A lysine at the very end of the target chain marks one edge of this binding site, next to an exposed β-strand and a hydrophobic helix face. The target was an archaeal universal stress protein, possibly one domain of it, and the binder was an 81-residue minibinder. Every structure and verdict below came from computation, so none reflects a measured affinity.

Target sequence: MRILVPIADRKLGFRALDVAIDEAKLRNWKVVVMCSLPGGDKTTSEDVERAENLLNEAVEIAKSKGVDAEKVLSVRGKGAGEDIVSFSEEIKAEMIVMGCGIVKDQFTHELRDTTKYVILNSKKPVILVK

Starting binder: DILAEARRRGYEVRVDEDGTVTIQPADAGPPDVVLRVDQSDSDDPAAVARDLERAVRDLLALAEQLPDIPFALRFRPPRPQ

Predicted complex (target, then binder):
């Protein structure tokens, strides 16, 4: 059984990861940590390197806390929310845990398109982390 | 009292064994979407109350924005003793 954890940064992304680790421990599940990049000319080698470093650090955090972890770097030709949902179905994830997409002081009034897509389209439970 | 407001709007309020405050629609099955908010490490009761009030406002705003989705809130797990 798998929990999909999409991340984009250390701050909110690792808070989401910590929540996913707690949920995985309760259920004896594993986490799959995911970065989703736009692909094509919009994605540089530096973007890829940054994503790989982020994913490596995330996997080490999960392993240090006793949770099996995998990493995935996705280079997409679709919206990030669609990529997250379709990949969750591909890996048969039982849950998605992700950051709430907070723009400074504006969560209650600015639900990001990615977050909105995921909560409207996921057939599995979603935990939004602030 | 923000918890009383949530109850007036049809939410059930529960404190779990680990000290997490769970707020969810009454008589609902398992929630499809859970908003998880971890409290800062401050032990100041006024700061805790303000953080909880903010979290409940966020929950209610999400429910108003997307009324077809049964949102739940989980606020702050307990520290190990």
């Amino acid at each position: 059984m798998r929990i999909l954890v999409p991340i984009a940064d250390r701050k909110l992304g690792f808070r989401a990861l910590d929540v996913a680790i707690d949920e995985a421990k309760l259920r004896n599940w594993k986490v799959v940590v995911m970065c989703s990049l736009p692909g094509g000319d919009k994605t540089t080698s530096e973007d890829v390197e940054r994503a790989e470093n982020l994913l490596n650090e995330a996997v080490e955090i999960a392993k240090s806390k006793g949770v099996d972890a995998e990493k995935v770097l996705s280079v997409r030709g679709k919206g990030a929310g669609e990529d997250i949902v379709s990949f969750s179905e591909e890996i048969k994830a039982e849950m998605i845990v992700m950051g709430c997409g907070i723009v400074k002081d504006q969560f209650t009034h600015e639900l990001r398109d990615t977050t909105k897509y995921v909560i409207l389209n996921s057939k599995k439970p979603v935990i939004l982390v602030k | 009292d923000i918890l009383a407001e949530a109850r007036r709007r049809g939410y059930e309020v529960r404190v779990d064994e680990d000290g997490t405050v769970t707020i969810q629609p009454a008589d609902a099955g398992p929630p499809d979407v859970v908003l998880r908010v971890d409290q800062s490490d401050s032990d100041d009761p006024a700061a805790v109350a303000r953080d909880l009030e903010r979290a409940v406002r966020d929950l209610l705003a999400l429910a108003e924005q997307l009324p077809d989705i049964p949102f739940a809130l989980r606020f702050r797990p307990p520290r190990p003793q």

In the starting model, the binder's third strand and the loop before it paired with the target strand, making backbone hydrogen bonds from Asp32, Val34 and Arg36 to target Val126, Leu128 and Lys130. Binder Val33, Leu66, Ile69 and Phe71 gathered around target Ile119, while binder Asp58 formed a salt bridge with Lys130. This design served as the current lead until a mutant outranked it.

The first mutant, Val33 to Ala with Asp58 to Glu, was strongly disfavored by the calculation. Loop residue Val33 had rested against target Ile119 and Leu128, and Asp58 had reached Lys130 from the second helix. No reliable complex emerged. Alanine offers less hydrophobic surface and glutamate moves the charge outward, so either could have been responsible.

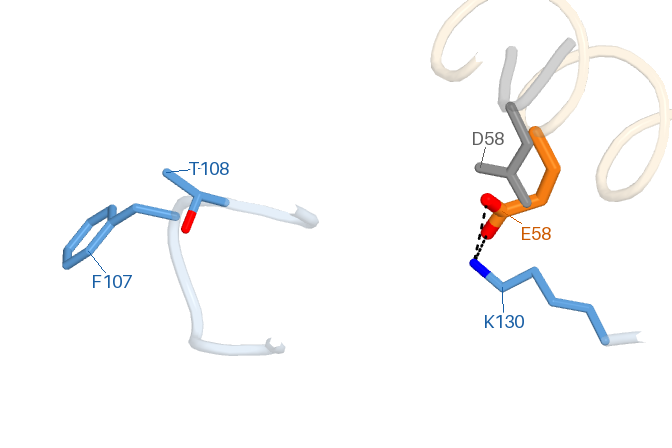
Asp58 to Glu near target Phe107, Thr108 and Lys130, with the old side chain in gray, the new one in orange and target residues in blue. Dashes in these pictures mark polar contacts in a single prediction; a bond that most other predictions lack is treated as absent in the text.

Arg57 to Tyr with Ala61 to Ser left the ranking essentially unchanged. Neither position on the second helix had made a lasting contact with the target. Tyr57 still made none and Ser61 only grazed target His109, so the interface had little to gain or lose.

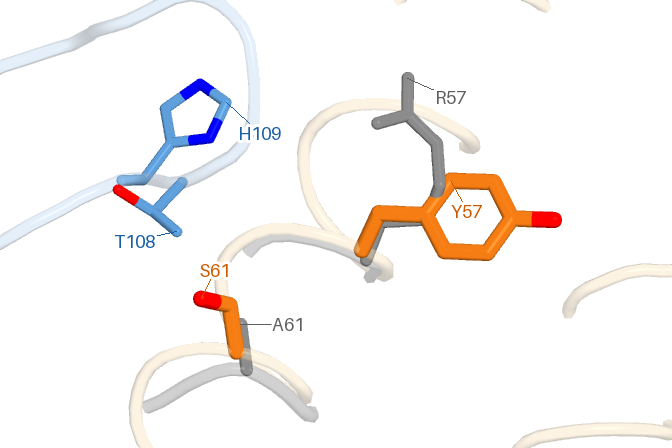
Ala61 to Ser and Arg57 to Tyr, with target Thr108 and His109.

The calculation disfavored Asp32 to Thr combined with Leu66 to Ala. Thr32 kept the backbone hydrogen bond to target Val126, but Ala66 no longer reached Ile119. Binder Gln65 picked up contacts with target Glu110 and the Leu111 backbone, evidently without making up the difference. Lost hydrophobic cover in the loop is a plausible cause, though neither change was tested alone.

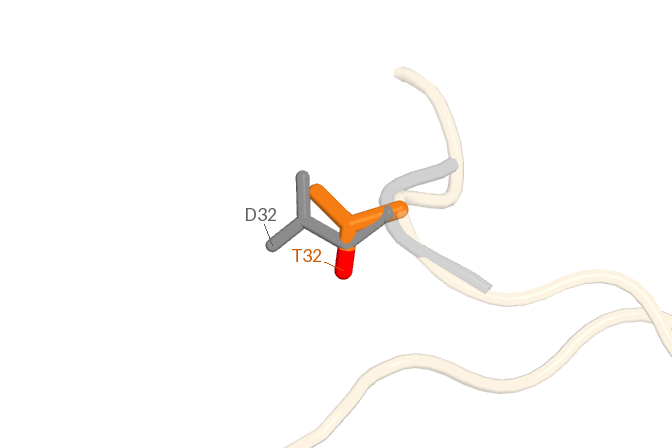
Asp32 to Thr, with no target residue near enough to draw.

Arg36 to Pro, Asp38 to His and Arg57 to Thr together were heavily disfavored, and the binder could not be placed with confidence. Arg36 had lain against target Val19, formed a salt bridge with Asp22 and hydrogen-bonded through its backbone to Leu128 and Lys130. Asp38 had only brushed Val19, and Arg57 had no steady partner. Proline lacks the amide hydrogen used in strand pairing, making it the likeliest cause.

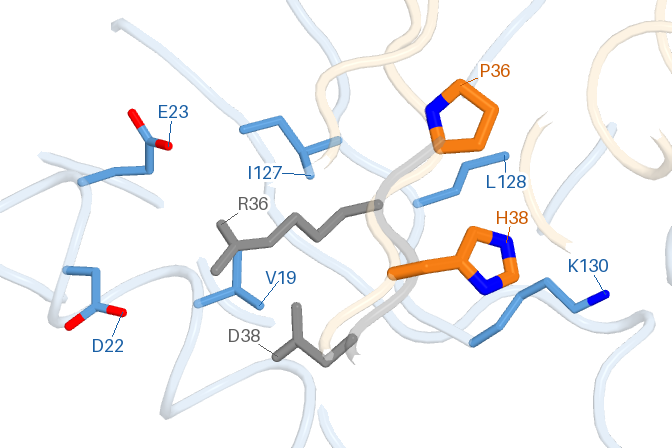
Arg36 to Pro and Asp38 to His beside target Val19, Asp22, Glu23, Ile127, Leu128 and Lys130.

Asp58 to Arg, on its own, was sharply disfavored by the calculation. The aspartate had both packed against target Lys130 and paired with its charge, whereas the arginine mutant gave no dependable pose. A bulky positive side chain presumably replaced that attraction with repulsion.

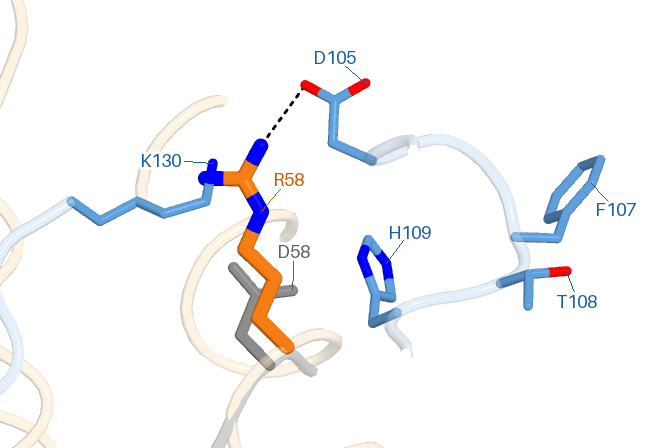
Asp58 to Arg among target Asp105, Phe107, Thr108, His109 and Lys130.

Next came Val33 to Tyr, Val37 to Tyr and Ala61 to Thr, which the calculation disfavored by a wide margin. Val33 had fitted against target Ile119 and Leu128, and strand residue Val37 against Lys130, while Ala61 had been free of the target. The predicted complex became unreliable, perhaps because large aromatic rings crowded the paired strands apart.

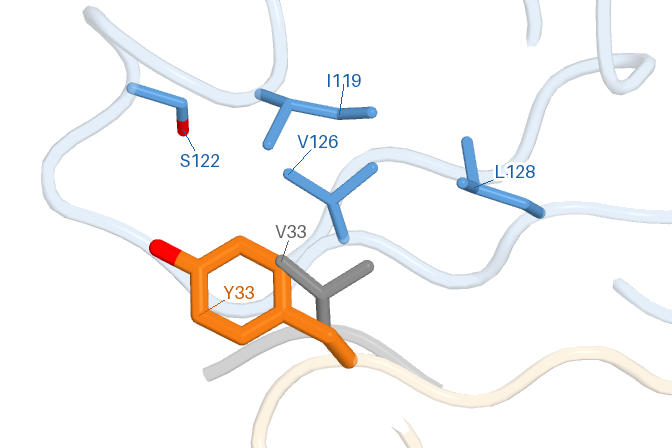
Val33 to Tyr beside target Ile119, Ser122, Val126 and Leu128.

A mutant carrying Arg36 to Lys, Leu62 to Arg and Arg74 to Leu was also strongly disfavored. Leu62, on the second helix, had touched target Leu111, and Arg74, on the fourth strand, had formed a salt bridge with Glu23. Lys36 preserved its charge, but the other changes put a charge on a hydrophobic contact and removed an ion pair. With no trustworthy pose, their effects could not be separated.

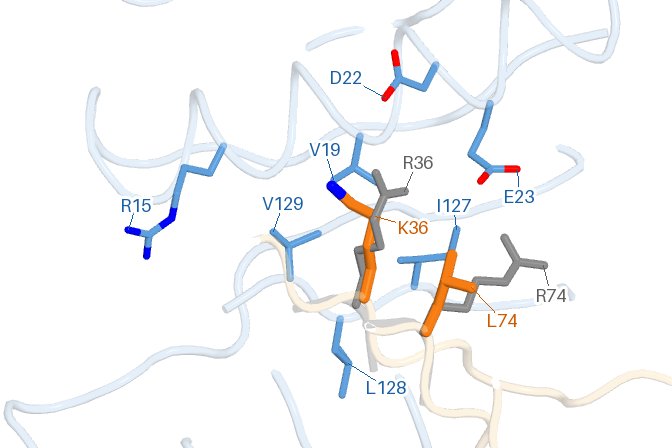
Arg36 to Lys and Arg74 to Leu, laid onto the earlier design's pose, with target Arg15, Val19, Asp22, Glu23, Ile127, Leu128 and Val129.

Leu35 to Phe, Phe71 to Arg and Arg74 to Ala made a heavily disfavored combination, again without a credible binding mode. Strand residue Leu35 had contacted target Leu128 and Lys130, and loop residue Phe71 had covered part of Ile119. Extra bulk on the strand, a charge beside Ile119 and loss of the Glu23 salt bridge were all possible costs.

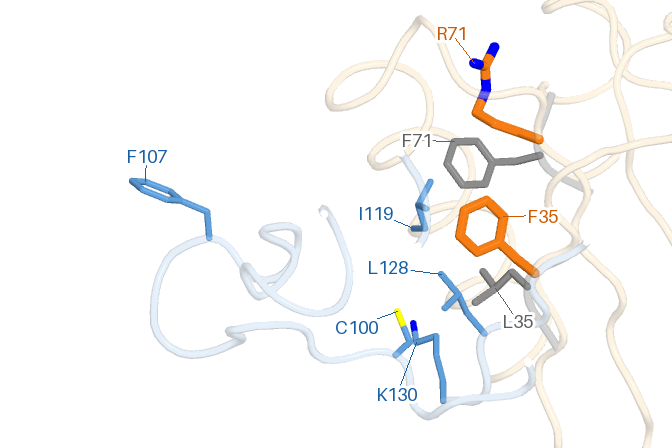
Leu35 to Phe and Phe71 to Arg, with target Cys100, Phe107, Ile119, Leu128 and Lys130.

With Asp32 to Ile, Asp58 to Ser and Leu66 to Gln, the design was severely disfavored, and its placement was uncertain. Asp32 had bonded to target Val126 through its backbone, which isoleucine could in principle still do. Serine, however, offered Lys130 no negative charge, and glutamine put a polar group where leucine had met Ile119. Either may have mattered.

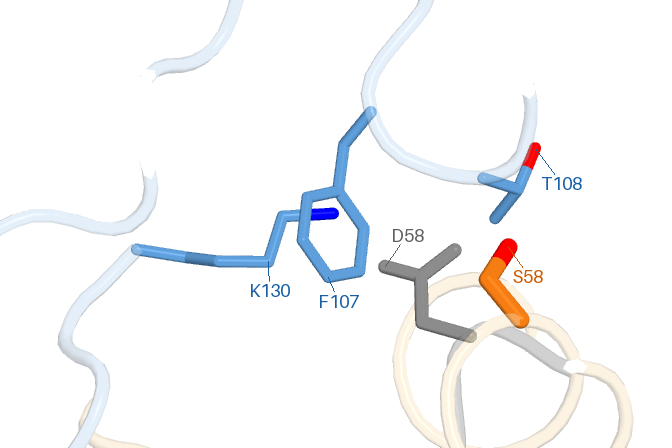
Asp58 to Ser, laid onto the earlier design's pose, near target Phe107, Thr108 and Lys130.

Val34 to Met with Leu66 to Val was neither favored nor disfavored. Met34 retained the backbone hydrogen bonds to target Val126 and Leu128. Val66 traded the Ile119 contact for glancing ones with Leu111 and Leu120, and binder Gln65 gained a hydrogen bond to the Leu111 backbone. A smaller hydrophobic residue thus seemed tolerable at position 66, even without reaching Ile119.

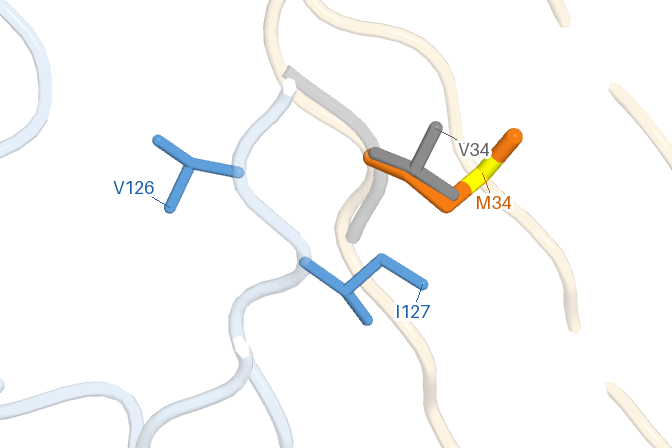
Val34 to Met alongside target Val126 and Ile127.

Val34 to Pro with Leu66 to Val was strongly disfavored by the calculation, which found no convincing complex. Since Val66 had just been tolerated, the comparison pointed to the proline. It cannot donate a backbone hydrogen bond, and probably broke the pairing with target Val126 and Leu128.

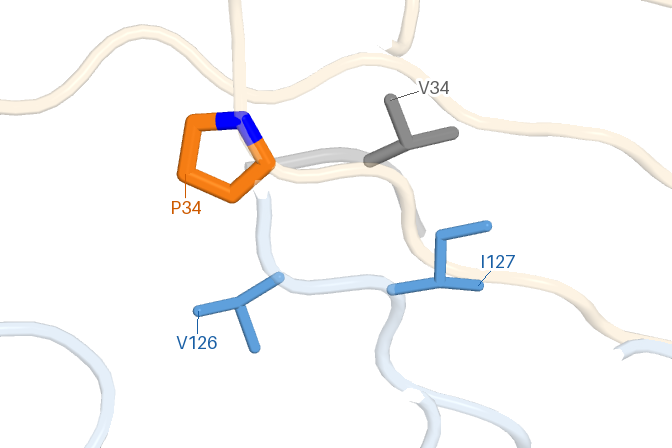
Val34 to Pro alongside target Val126 and Ile127.

The calculation was indifferent to Val34 to Leu. The strand pairing survived and leucine added a contact with target Ile127, while binder Asp58 stopped packing against Lys130. Position 34 appeared to matter mainly for its backbone, with valine, methionine and leucine all acceptable.

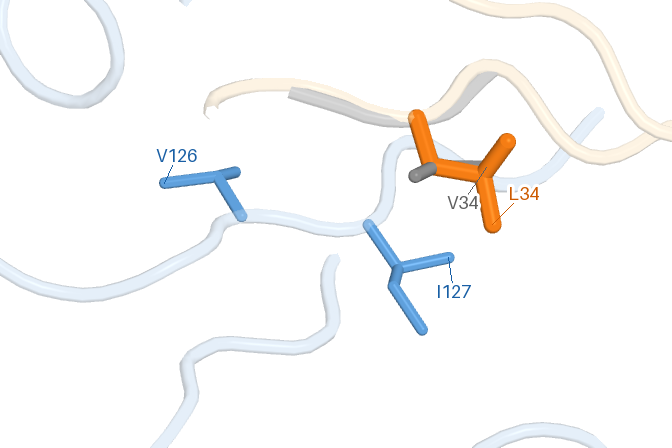
Val34 to Leu alongside target Val126 and Ile127.

Arg54 to Glu was favored by the calculation and became the current lead. Arg54, a helical turn from Asp58, had made no persistent target contact, whereas Glu54 formed a salt bridge with Lys130. This isolated change mirrored the result at position 58 and suggested that the lysine prefers acidic neighbors.

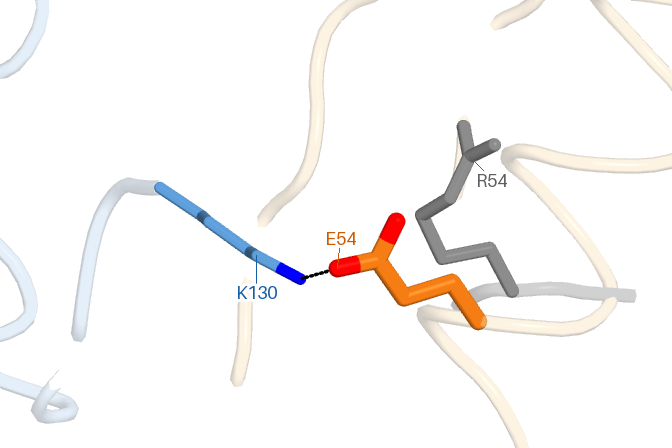
Arg54 to Glu with target Lys130.

On that background, the calculation favored Val13 to Ile with Pro77 to Leu, and both were carried forward. Neither the first-strand position 13 nor the loop position 77 engaged the target before or after. Binder Leu66 gained a contact with target Leu111, but the contacts offered no direct explanation for the improvement.

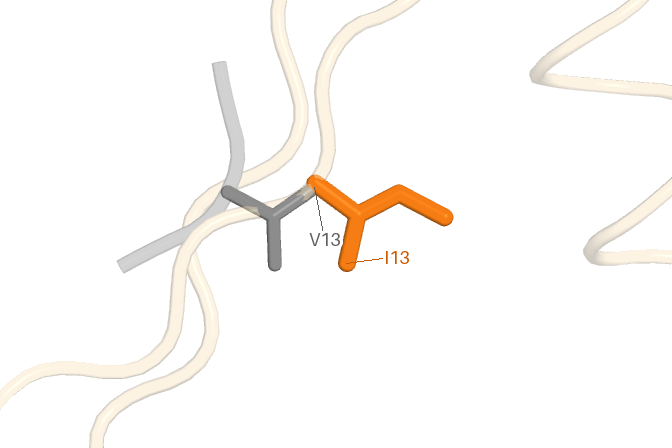
Val13 to Ile, with no target residue within drawing range.

Val33 to Pro together with Ala72 to Gly was favored, and this mutant took over as the current lead. Pro33 kept the contacts with target Ile119 and Leu128 and added Val126, while Gly72, on the fourth strand, stayed clear of the target. Binder Asp32 now leaned on Pro125 and exchanged its backbone-to-backbone bond for a different hydrogen bond to the Val126 backbone. The salt bridge from binder Arg36 to Asp22 disappeared, as did Asp58's packing against Lys130.

Unlike positions 34 and 36, position 33 lay in a loop and made no backbone hydrogen bond to the target. A compact ring may have suited it better than the smaller alanine or bulkier tyrosine, although none was tested alone.

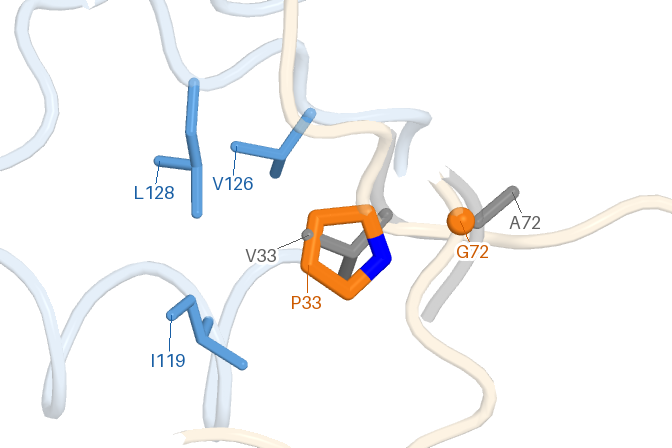
Val33 to Pro and Ala72 to Gly, with target Ile119, Val126 and Leu128.

The calculation favored Glu17 to Ala, Gln39 to Ala and Leu62 to Trp, so all three entered the current lead. Leu62 had by then been touching target Ile102 and Leu111. Trp62 instead nestled among Cys100, Gly101, Val103, Arg112, Thr115, Lys116 and Ile119, and hydrogen-bonded to the Gly101 backbone. Indole suits such a recess because it combines a broad nonpolar face with a hydrogen-bond donor.

Neither loop alanine contacted the target, and Gln39 had only skimmed Arg15. Binder Asp38 was no longer close to the like-charged target Asp22, while Arg36 lost its contact with Val19 and Asp58 its contact with Ile102. Tryptophan was the most plausible source of the gain, but it was not isolated.

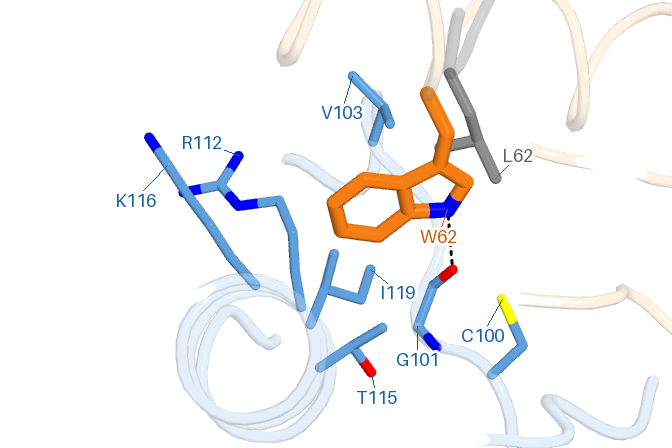
Leu62 to Trp among target Cys100, Gly101, Val103, Arg112, Thr115, Lys116 and Ile119.

Leu59 to Met with Ile69 to Arg was disfavored by the calculation. Helix position 59 remained away from the target. In the loop, Arg69 kept isoleucine's contacts with target Ile119 and Leu120 and added a hydrogen bond to the Leu120 backbone. Binder Glu54 also gained contacts with His109, and Leu35 with Lys130. The contacts did not explain the decline, though a charge on this hydrophobic patch or altered packing within the binder could have contributed.

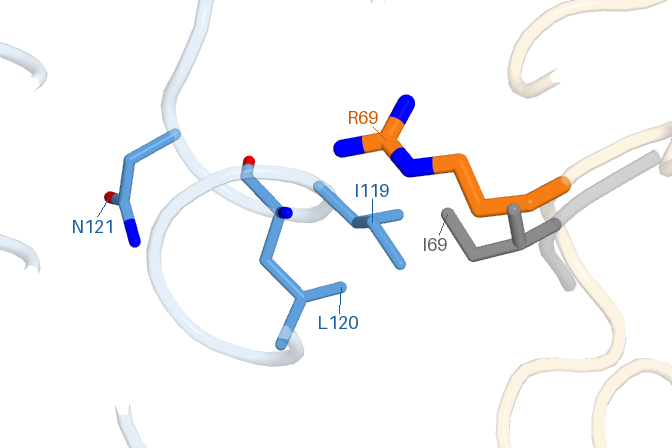
Ile69 to Arg beside target Ile119, Leu120 and Asn121.

Arg36 to Lys, Glu54 to Leu and Leu66 to Glu were strongly disfavored as a set. Lys36 preserved what arginine had been doing in the current lead: strand pairing, contact with target Ile127 and a salt bridge with Glu23. Glu54, by now only marginally touching Lys130, became a leucine that grazed His109. Glu66 formed a salt bridge with Lys116 but abandoned Ile119 and Leu120, and binder Leu35 gained contact with Lys130. The loss of hydrophobic cover and of an acid near Lys130 seemed likelier causes than the lysine.

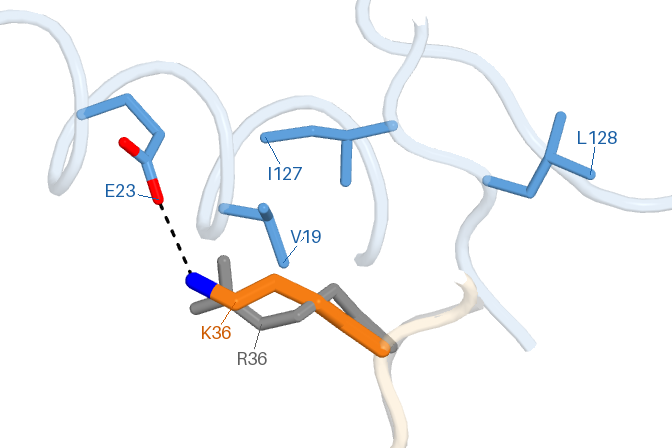
Arg36 to Lys with target Val19, Glu23, Ile127 and Leu128.

The best design overall was therefore the mutant that introduced Trp62. It carried Val13 to Ile, Glu17 to Ala, Val33 to Pro, Gln39 to Ala, Arg54 to Glu, Leu62 to Trp, Ala72 to Gly and Pro77 to Leu. The calculation favored it greatly over the start and predicted its interface with confidence.

Final binder: DILAEARRRGYEIRVDADGTVTIQPADAGPPDPVLRVDASDSDDPAAVARDLEEAVRDLLAWAEQLPDIPFGLRFRLPRPQ

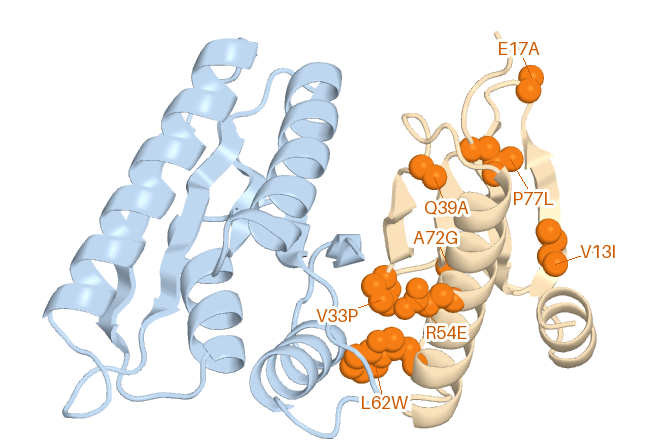
The whole final complex, with the target in pale blue, the binder in pale orange and side chains that differ from the start as orange spheres.

For this target, the predictions favored a binder strand paired with the edge running from Val126 to Lys130. Binder positions 34 and 36 needed proline-free backbones, and a basic side chain at 36 could reach target Glu23. The best model kept modest hydrophobic residues at 35 and 37, with a compact proline at 33 against target Ile119, Val126 and Leu128. Near Lys130, the predictions favored acids, namely Asp58 supported by Glu54, and disfavored arginine at 58.

On the helix side, the preferred arrangement placed Trp62 between the target's Cys100 to Val103 loop and its Arg112 to Ile119 helix, with Leu66, Ile69 and Phe71 covering Ile119 and its neighbors. Mutants that put charged or polar residues on that patch, or aromatic bulk at 33, 35 or 37, were disfavored, though always alongside other changes. In these predictions, an added salt bridge or hydrogen bond did not rescue a mutant that gave up one of those hydrophobic side chains.